# Reading the interface of a minibinder with a UbiC-associated domain

A phenylalanine lies among the leucines on the target's strands, forming a nonpolar surface with helices alongside and arginines at its edge. The target is a UbiC transcription regulator-associated domain-containing protein from Streptomyces, and the binder is a 75-residue minibinder with two helices joined by a loop. All structures and binding outcomes here are computed, not measured.

Target sequence: MVVAEKYPHGLDRLMGLAETLHEHGSVTNEVRTMGPVPAPAPVAERLRVPPGGDVLYIERLRRLNGLPLSLDLTYIPVDIGTALLGCDLENTDVFRLLESLTGRRLGHADITLEAVNADAHSAAVLQAPRGAAVLMLERLTHLADGRPVDLEFIRFRGDRITMSGLLHRSL

Starting binder: SEELIAEAEKDLAYAGAAVALIIVVLNEDFSDFGPNPSPEQKAEIQKFIDFLKDLASKYVKMAEKKLEKAEEEAS

The two are predicted to dock like this:
Amino acid sequence: MVVAEKYPHGLDRLMGLAETLHEHGSVTNEVRTMGPVPAPAPVAERLRVPPGGDVLYIERLRRLNGLPLSLDLTYIPVDIGTALLGCDLENTDVFRLLESLTGRRLGHADITLEAVNADAHSAAVLQAPRGAAVLMLERLTHLADGRPVDLEFIRFRGDRITMSGLLHRSL
Amino acid sequence: SEELIAEAEKDLAYAGAAVALIIVVLNEDFSDFGPNPSPEQKAEIQKFIDFLKDLASKYVKMAEKKLEKAEEEAS
């Protein structure tokens, strides 16, 4: 009974903390790298671009109150992506830019979410131990006409949020 | 056991990661809709947030079961 009481209220408290951090926290975005790369085969297939052809690769680190929160690896077909090279991706919504550059509205996105352990690169960038628990979101966004234009692999670190929520309530 | 406690801490880290994603969605950094989404777009965002809340709840419950078992093994 005591253990059950401790944990049913934990989610409500974590959600209350999330709302507070959203309202009062400082979220920043850092573009770590951006440029054309040869598309990895699975990426080329998903984006319907020629195998081995170039795509724009963008790596962005999001921080909450200065601490790493998520790492976004983004792939965009090079015909669209070349125009993004001159844009301020730290302060501008990429999806709005995609609509502006293509002259078309965005359509549906295919989303999967997976609980994984951080790989070496993700762990280093997120300042987490190797193998740290992360949620990996994979999103393939299409234009309204069905053309895939943005493939993202986003890893979310959560251990600092969980520890902060638990410590705050224990007092 | 120490193994159960470590596994429960991992479950809680996954729950925290789902909450991190909710924060990102609420900042509209994740949304393709920009600062003024339509009512239909807001409904889709809310469905995703509700899914993430359910996911976090599942991981908290998984951790709860492991901590209960670890407490039983210690007694």

Each trial changes binder residues in the reference, the best design so far.

## The first helix and its flanks

Trial 1. Binder Leu26 rests against target His22. How would the binder fare with glutamate in its place?

Result: Likely far worse than the reference. Glu26 finds no steady partner, the pose shifts, and contacts with target Ala18 and Thr162 disappear. A carboxylate probably cannot replace leucine's nonpolar packing.

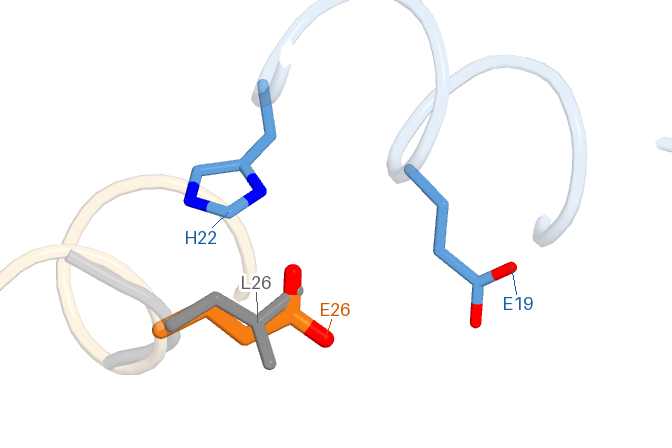
Glutamate in place of Leu26 near target Glu19 and His22, with the old side chain gray, the new orange and target residues blue. These views use one predicted model apiece and draw its polar contacts as dashes; the text follows the consensus of the predictions, so the two can differ.

Trial 2. Binder Ala17 sits against target Leu135 and Phe156, the phenylalanine of the nonpolar surface. Is binding lost with phenylalanine in place of Ala17?

Result: Yes, predicted binding declines sharply. No reliable pose emerges, suggesting that the ring overfills a methyl-sized space.

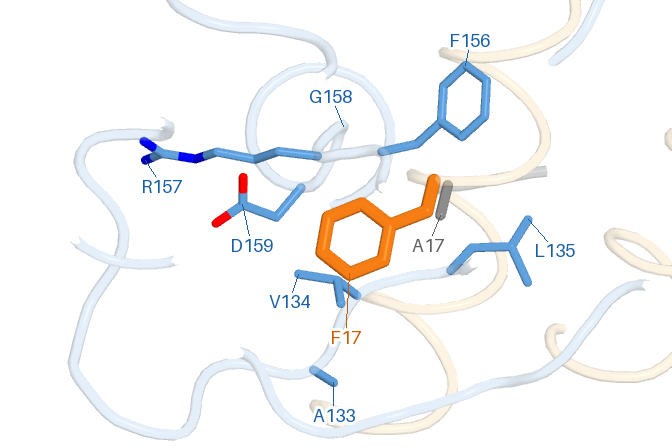
Phenylalanine in place of Ala17, near target Leu135 and Phe156.

Trial 3. Binder Leu12 contacts target Tyr7 and Thr162, loop residue Phe30 has no steady partner, and second-helix Glu71 grazes target Val3. Does affinity fall with arginine in place of both Leu12 and Glu71, and tyrosine in place of Phe30?

Result: Yes, much predicted affinity is lost. The binder's placement becomes uncertain, and no single change can be blamed.

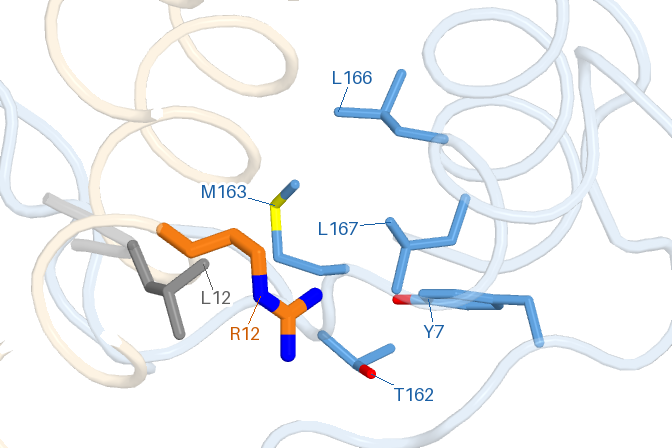
Arginine in place of Leu12, near target Tyr7 and Thr162.

Trial 4. Binder Leu21 nestles among target Leu113, Leu137 and Phe156. Does isoleucine in its place weaken or strengthen the association?

Result: It strengthens the modelled association and is carried forward. Ile21 keeps those partners and adds target Leu135, although binder Asp32 loosens from target Phe95. Branching nearer the backbone may fit this surface better.

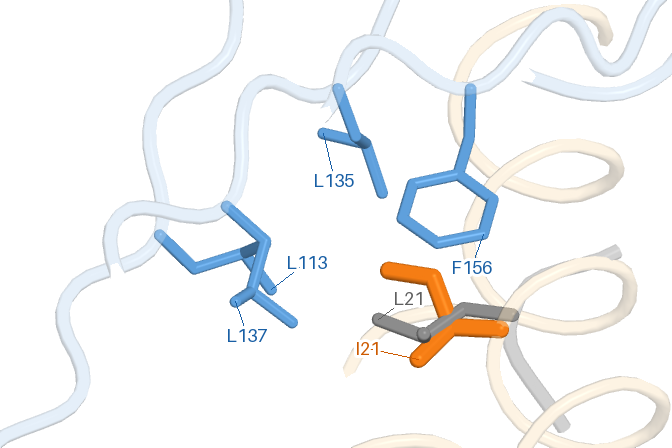
Isoleucine in place of Leu21, among target Leu113, Leu135, Leu137 and Phe156.

Trial 5. Binder Leu12 touches target Thr162, and Leu26 target His22. If isoleucine in place of Leu12 and lysine in place of Leu26 were the only differences, would binding stay the same?

Result: No, it is predicted to decrease greatly, with no dependable pose. Given trial 1, charge at position 26 is the likelier cause.

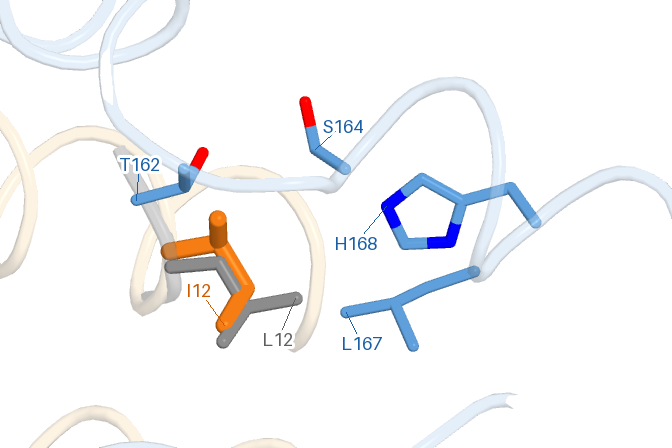
Isoleucine in place of Leu12, overlaid on the reference pose near target Thr162.

## The loop and neighboring helix positions

Trial 6. Binder Asp32 only brushes target Phe95, Ala109 and Arg139. How would the binder fare with glycine in its place?

Result: Likely far worse, with no trustworthy pose. Such faint contacts do not explain so large a loss.

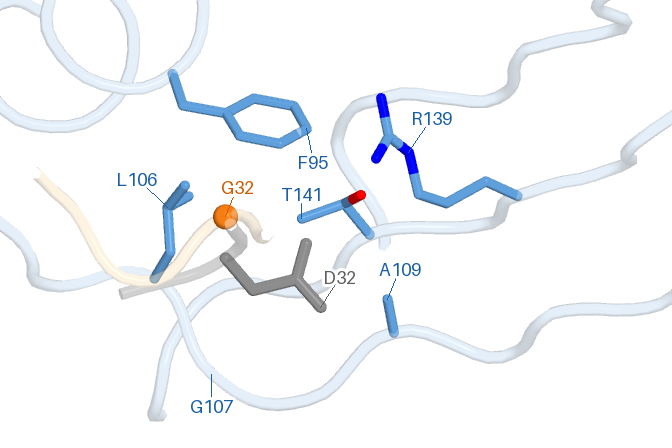
Glycine in place of Asp32, overlaid on the reference pose near target Phe95 and Arg139.

Trial 7. Binder Leu12 meets target Thr162, and Glu28 grazes target Arg62. Binder Tyr14 covers target Ala115, Ala133, Val134 and Leu135 and hydrogen-bonds to the Val116 backbone. Is binding lost with isoleucine in place of Leu12, leucine in place of Tyr14 and aspartate in place of Glu28?

Result: No, predicted binding is about the same, and the reference stays. Ile12 and Leu14 keep the packing, so tyrosine's hydrogen bond appears dispensable.

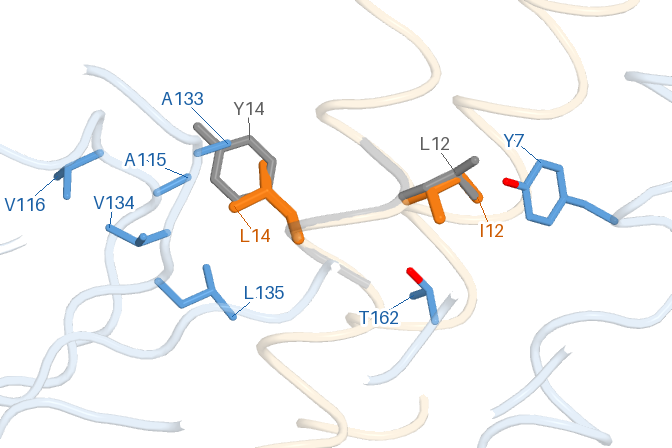
Leucine in place of Tyr14 and isoleucine in place of Leu12, near target Leu135 and Thr162.

Trial 8. Binder Asn27 lightly touches target His22 and Val27, while Ser31 skims target Phe95. Does affinity fall with serine in place of Asn27 and methionine in place of Ser31?

Result: No, predicted affinity rises, and both changes are kept. Ser27 hydrogen-bonds to target His22, while binder Ile23 and Asp32 settle against target Leu64 and Phe95, respectively. Met31 has no steady partner, so serine may matter more, though neither is tested alone.

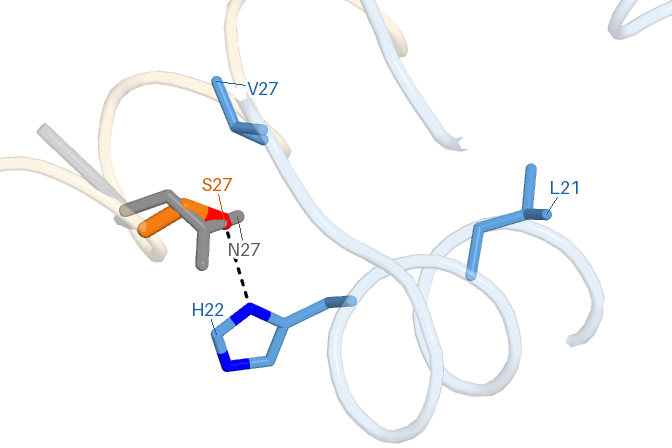
Serine in place of Asn27, near target His22 and Val27.

Trial 9. Binder Asp32 now touches target Phe95 and forms a salt bridge with Arg96, near the target's acidic Asp93 and Glu99. Binder Ser57 grazes target Leu11. Do glycine in place of Asp32 and glutamate in place of Ser57 weaken or strengthen the association?

Result: They greatly weaken the computed association, leaving the pose unresolved. The lost salt bridge or a charge beside leucine could contribute.

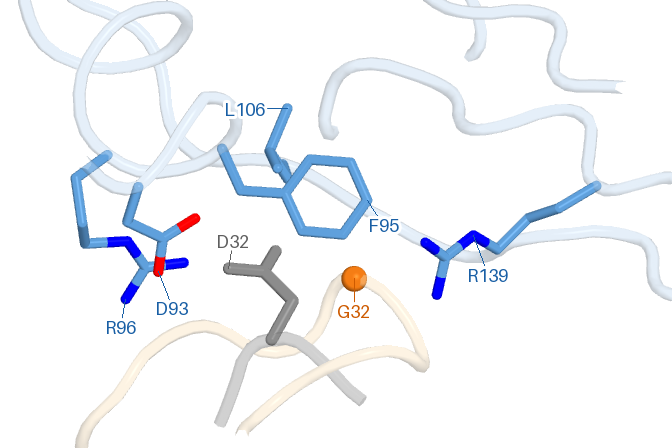
Glycine in place of Asp32, overlaid on the reference pose near target Phe95 and Arg96.

Trial 10. Binder Ser27 bonds to target His22, while Glu28 and Asp32 pair with target Arg62 and Arg96. Would binding stay the same with tyrosine in place of Ser27, glutamine in place of Glu28 and phenylalanine in place of Asp32?

Result: No, a large decrease is expected. No convincing pose forms, plausibly because two salt bridges go while two bulky rings arrive.

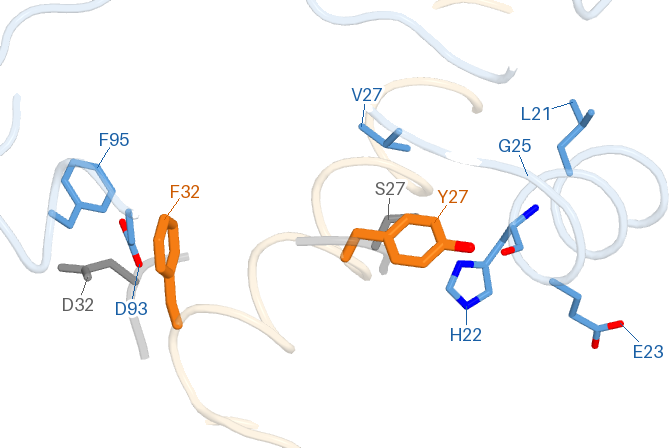
Phenylalanine in place of Asp32 and tyrosine in place of Ser27, overlaid on the reference pose near target Phe95 and His22.

## Contacts along both helices

Trial 11. Binder Lys53 lies against target Met15, and Glu71 has no steady partner. How would the binder fare with methionine in place of Lys53 and tyrosine in place of Glu71?

Result: Likely on par with the reference, which stays. Met53 additionally reaches target Leu11 and Leu14, while Tyr71 remains unengaged. More contact need not improve a design.

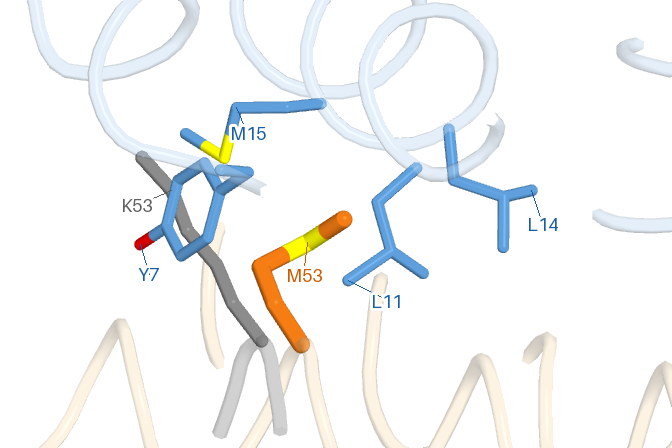
Methionine in place of Lys53, near target Leu11, Leu14 and Met15.

Trial 12. Binder Asp11 lacks a steady partner, Tyr14 covers the patch around target Ala133, and Asp32 meets target Phe95 and Arg96. Is binding lost with leucine in place of both Asp11 and Tyr14, and glycine in place of Asp32?

Result: No, predicted binding improves, and all three changes are kept. Binder Leu11 makes no lasting contact, Leu14 covers the same patch, and the Gly32 backbone hydrogen-bonds to target Arg96. Less repulsion from target Asp93 and Glu99 may help, but glycine's poor showing in trials 6 and 9 suggests that its effect depends on the other residues present.

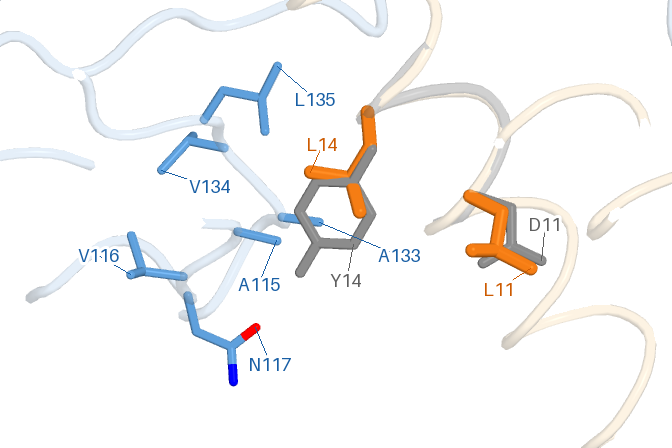
Leucine in place of Tyr14 and Asp11, near target Asn117, Ala133 and Leu135.

Trial 13. Binder Ile23 fits against target Ala18, Leu21 and Leu64, and Leu26 against target His22. Does affinity fall with tyrosine in place of Ile23 and phenylalanine in place of Leu26?

Result: Yes, computed affinity drops steeply. The binder cannot be placed reliably, perhaps because the rings crowd the target's helix.

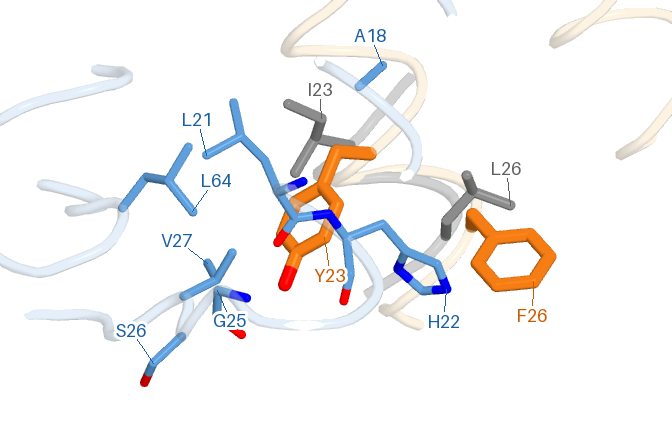
Tyrosine in place of Ile23 and phenylalanine in place of Leu26, overlaid on the reference pose near target Ala18 and His22.

Trial 14. Binder Leu26 contacts target His22, and Ser57 target Leu11. Does glutamate in place of both weaken or strengthen the association?

Result: It severely weakens the predicted association, and no clear pose remains. Glu26 is damaging alone in trial 1, so the share due to Glu57 is unknown.

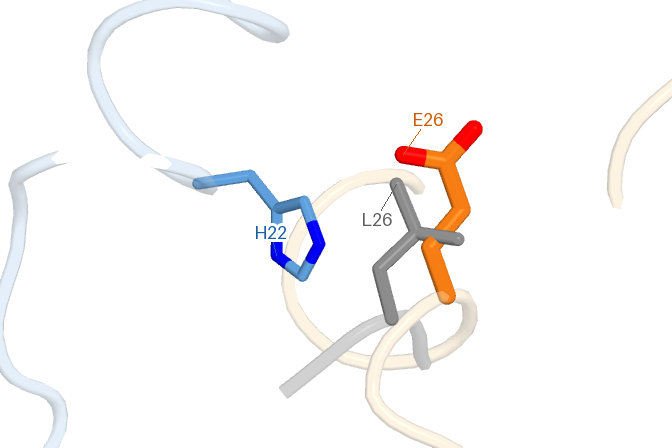
Glutamate in place of Leu26, overlaid on the reference pose beside target His22.

Trial 15. Binder Asn36, in the loop, has no steady partner, Lys53 touches target Met15, and Glu71 brushes target Met1. Would binding stay the same with aspartate in place of Asn36, arginine in place of Lys53 and alanine in place of Glu71?

Result: Yes, it is predicted to stay about level, so the reference stands. Arg53 keeps target Met15, suggesting that several long side chains can serve here.

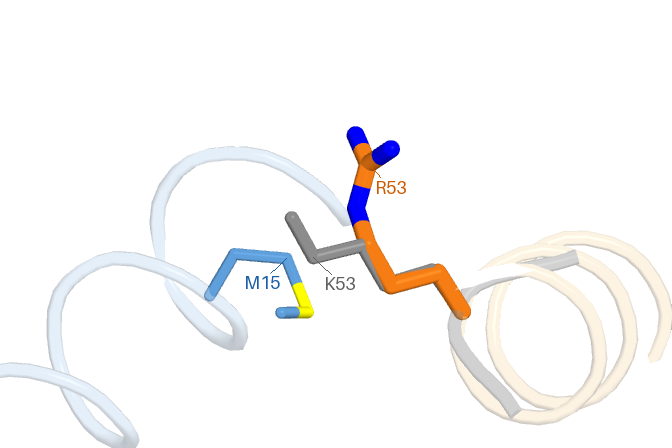
Arginine in place of Lys53, beside target Met15.

Trial 16. Binder Leu67 leans on target Val3 and Tyr7. How would the binder fare with methionine in its place?

Result: Likely on par with the reference, which is retained. Met67 holds no steady contact, so this outlying patch probably contributes little.

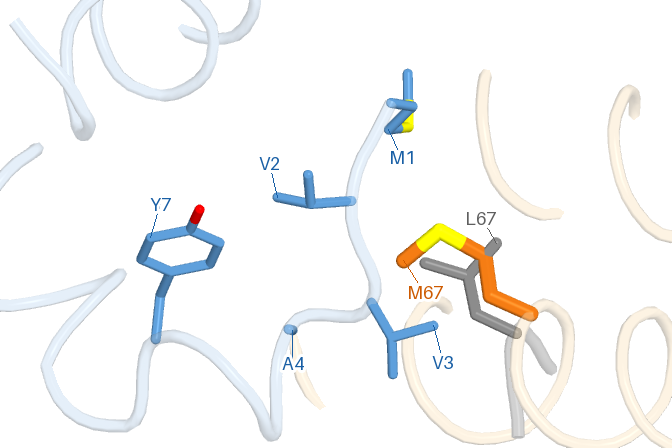
Methionine in place of Leu67, near target Val3 and Tyr7.

Trial 17. Binder Leu14 covers the patch around target Ala133, and Ser57 meets target Leu11. Is binding lost with arginine in place of Leu14 and glutamate in place of Ser57?

Result: Yes, modelled binding declines sharply, without a credible pose. Both changes bring charge to nonpolar surfaces, and either could be responsible.

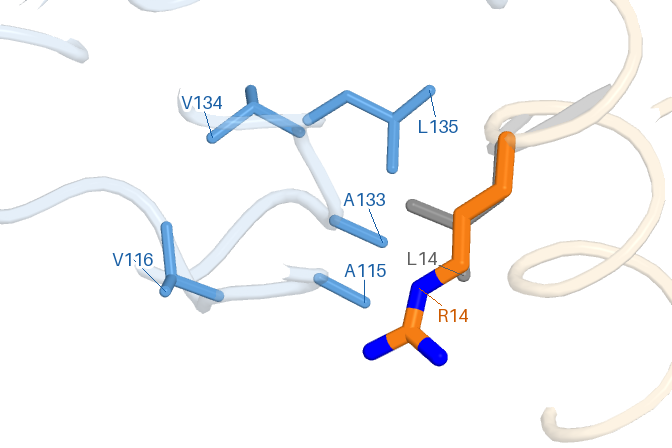
Arginine in place of Leu14, overlaid on the reference pose near target Ala115, Ala133 and Leu135.

Trial 18. Binder Val60 sits against target Gly10. Does affinity fall with isoleucine in its place?

Result: No, predicted affinity is roughly preserved, and the reference stays. Ile60 also reaches target Leu14, so there seems to be room for the extra carbon but little benefit.

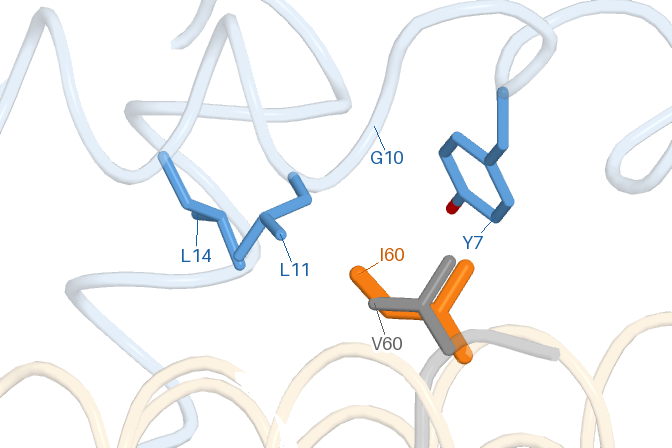
Isoleucine in place of Val60, near target Gly10 and Leu14.

## The whole interface

The best design comes from trial 12 and is predicted to bind far better than the start. It carries Leu11, Leu14, Ile21, Ser27, Met31 and Gly32.

Final binder: SEELIAEAEKLLALAGAAVAIIIVVLSEDFMGFGPNPSPEQKAEIQKFIDFLKDLASKYVKMAEKKLEKAEEEAS

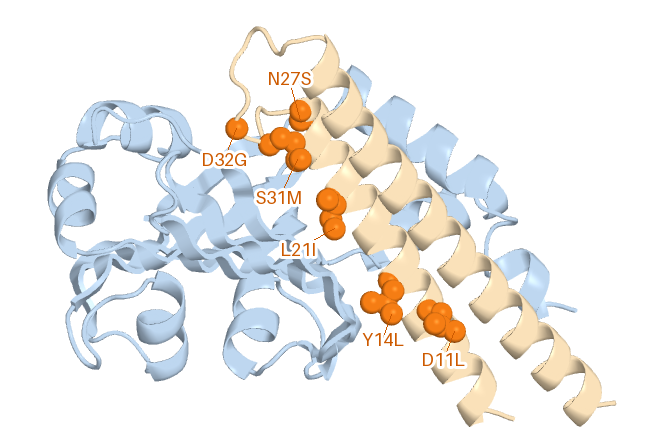
The final complex, with the target pale blue, the binder pale orange and side chains that differ from the start as orange spheres.

The predictions favor a first helix with closely fitted nonpolar side chains: small Ala17 and branched Ile21 against target Phe156, leucine or tyrosine at position 14, and aliphatic Ile23 and Leu26 along the target's helix. Polar contacts line the edge, where binder Glu28 and Asp29 pair with target Arg62 and Arg96, and Phe30 packs beside target Arg139 while bonding to it through the backbone. Ser27 and Gly32 are favored within their tested combinations, whereas binder positions 53, 60 and 67 tolerate substitution without gain.

The predictions argue against bulk at position 17, charge at 26, and assuming that glycine at 32 suits every sequence. Less certainly, since these changes come only in groups, they also discourage arginine at 12 or 14, aromatic rings at 23, 26 or 27, and glutamate at 57.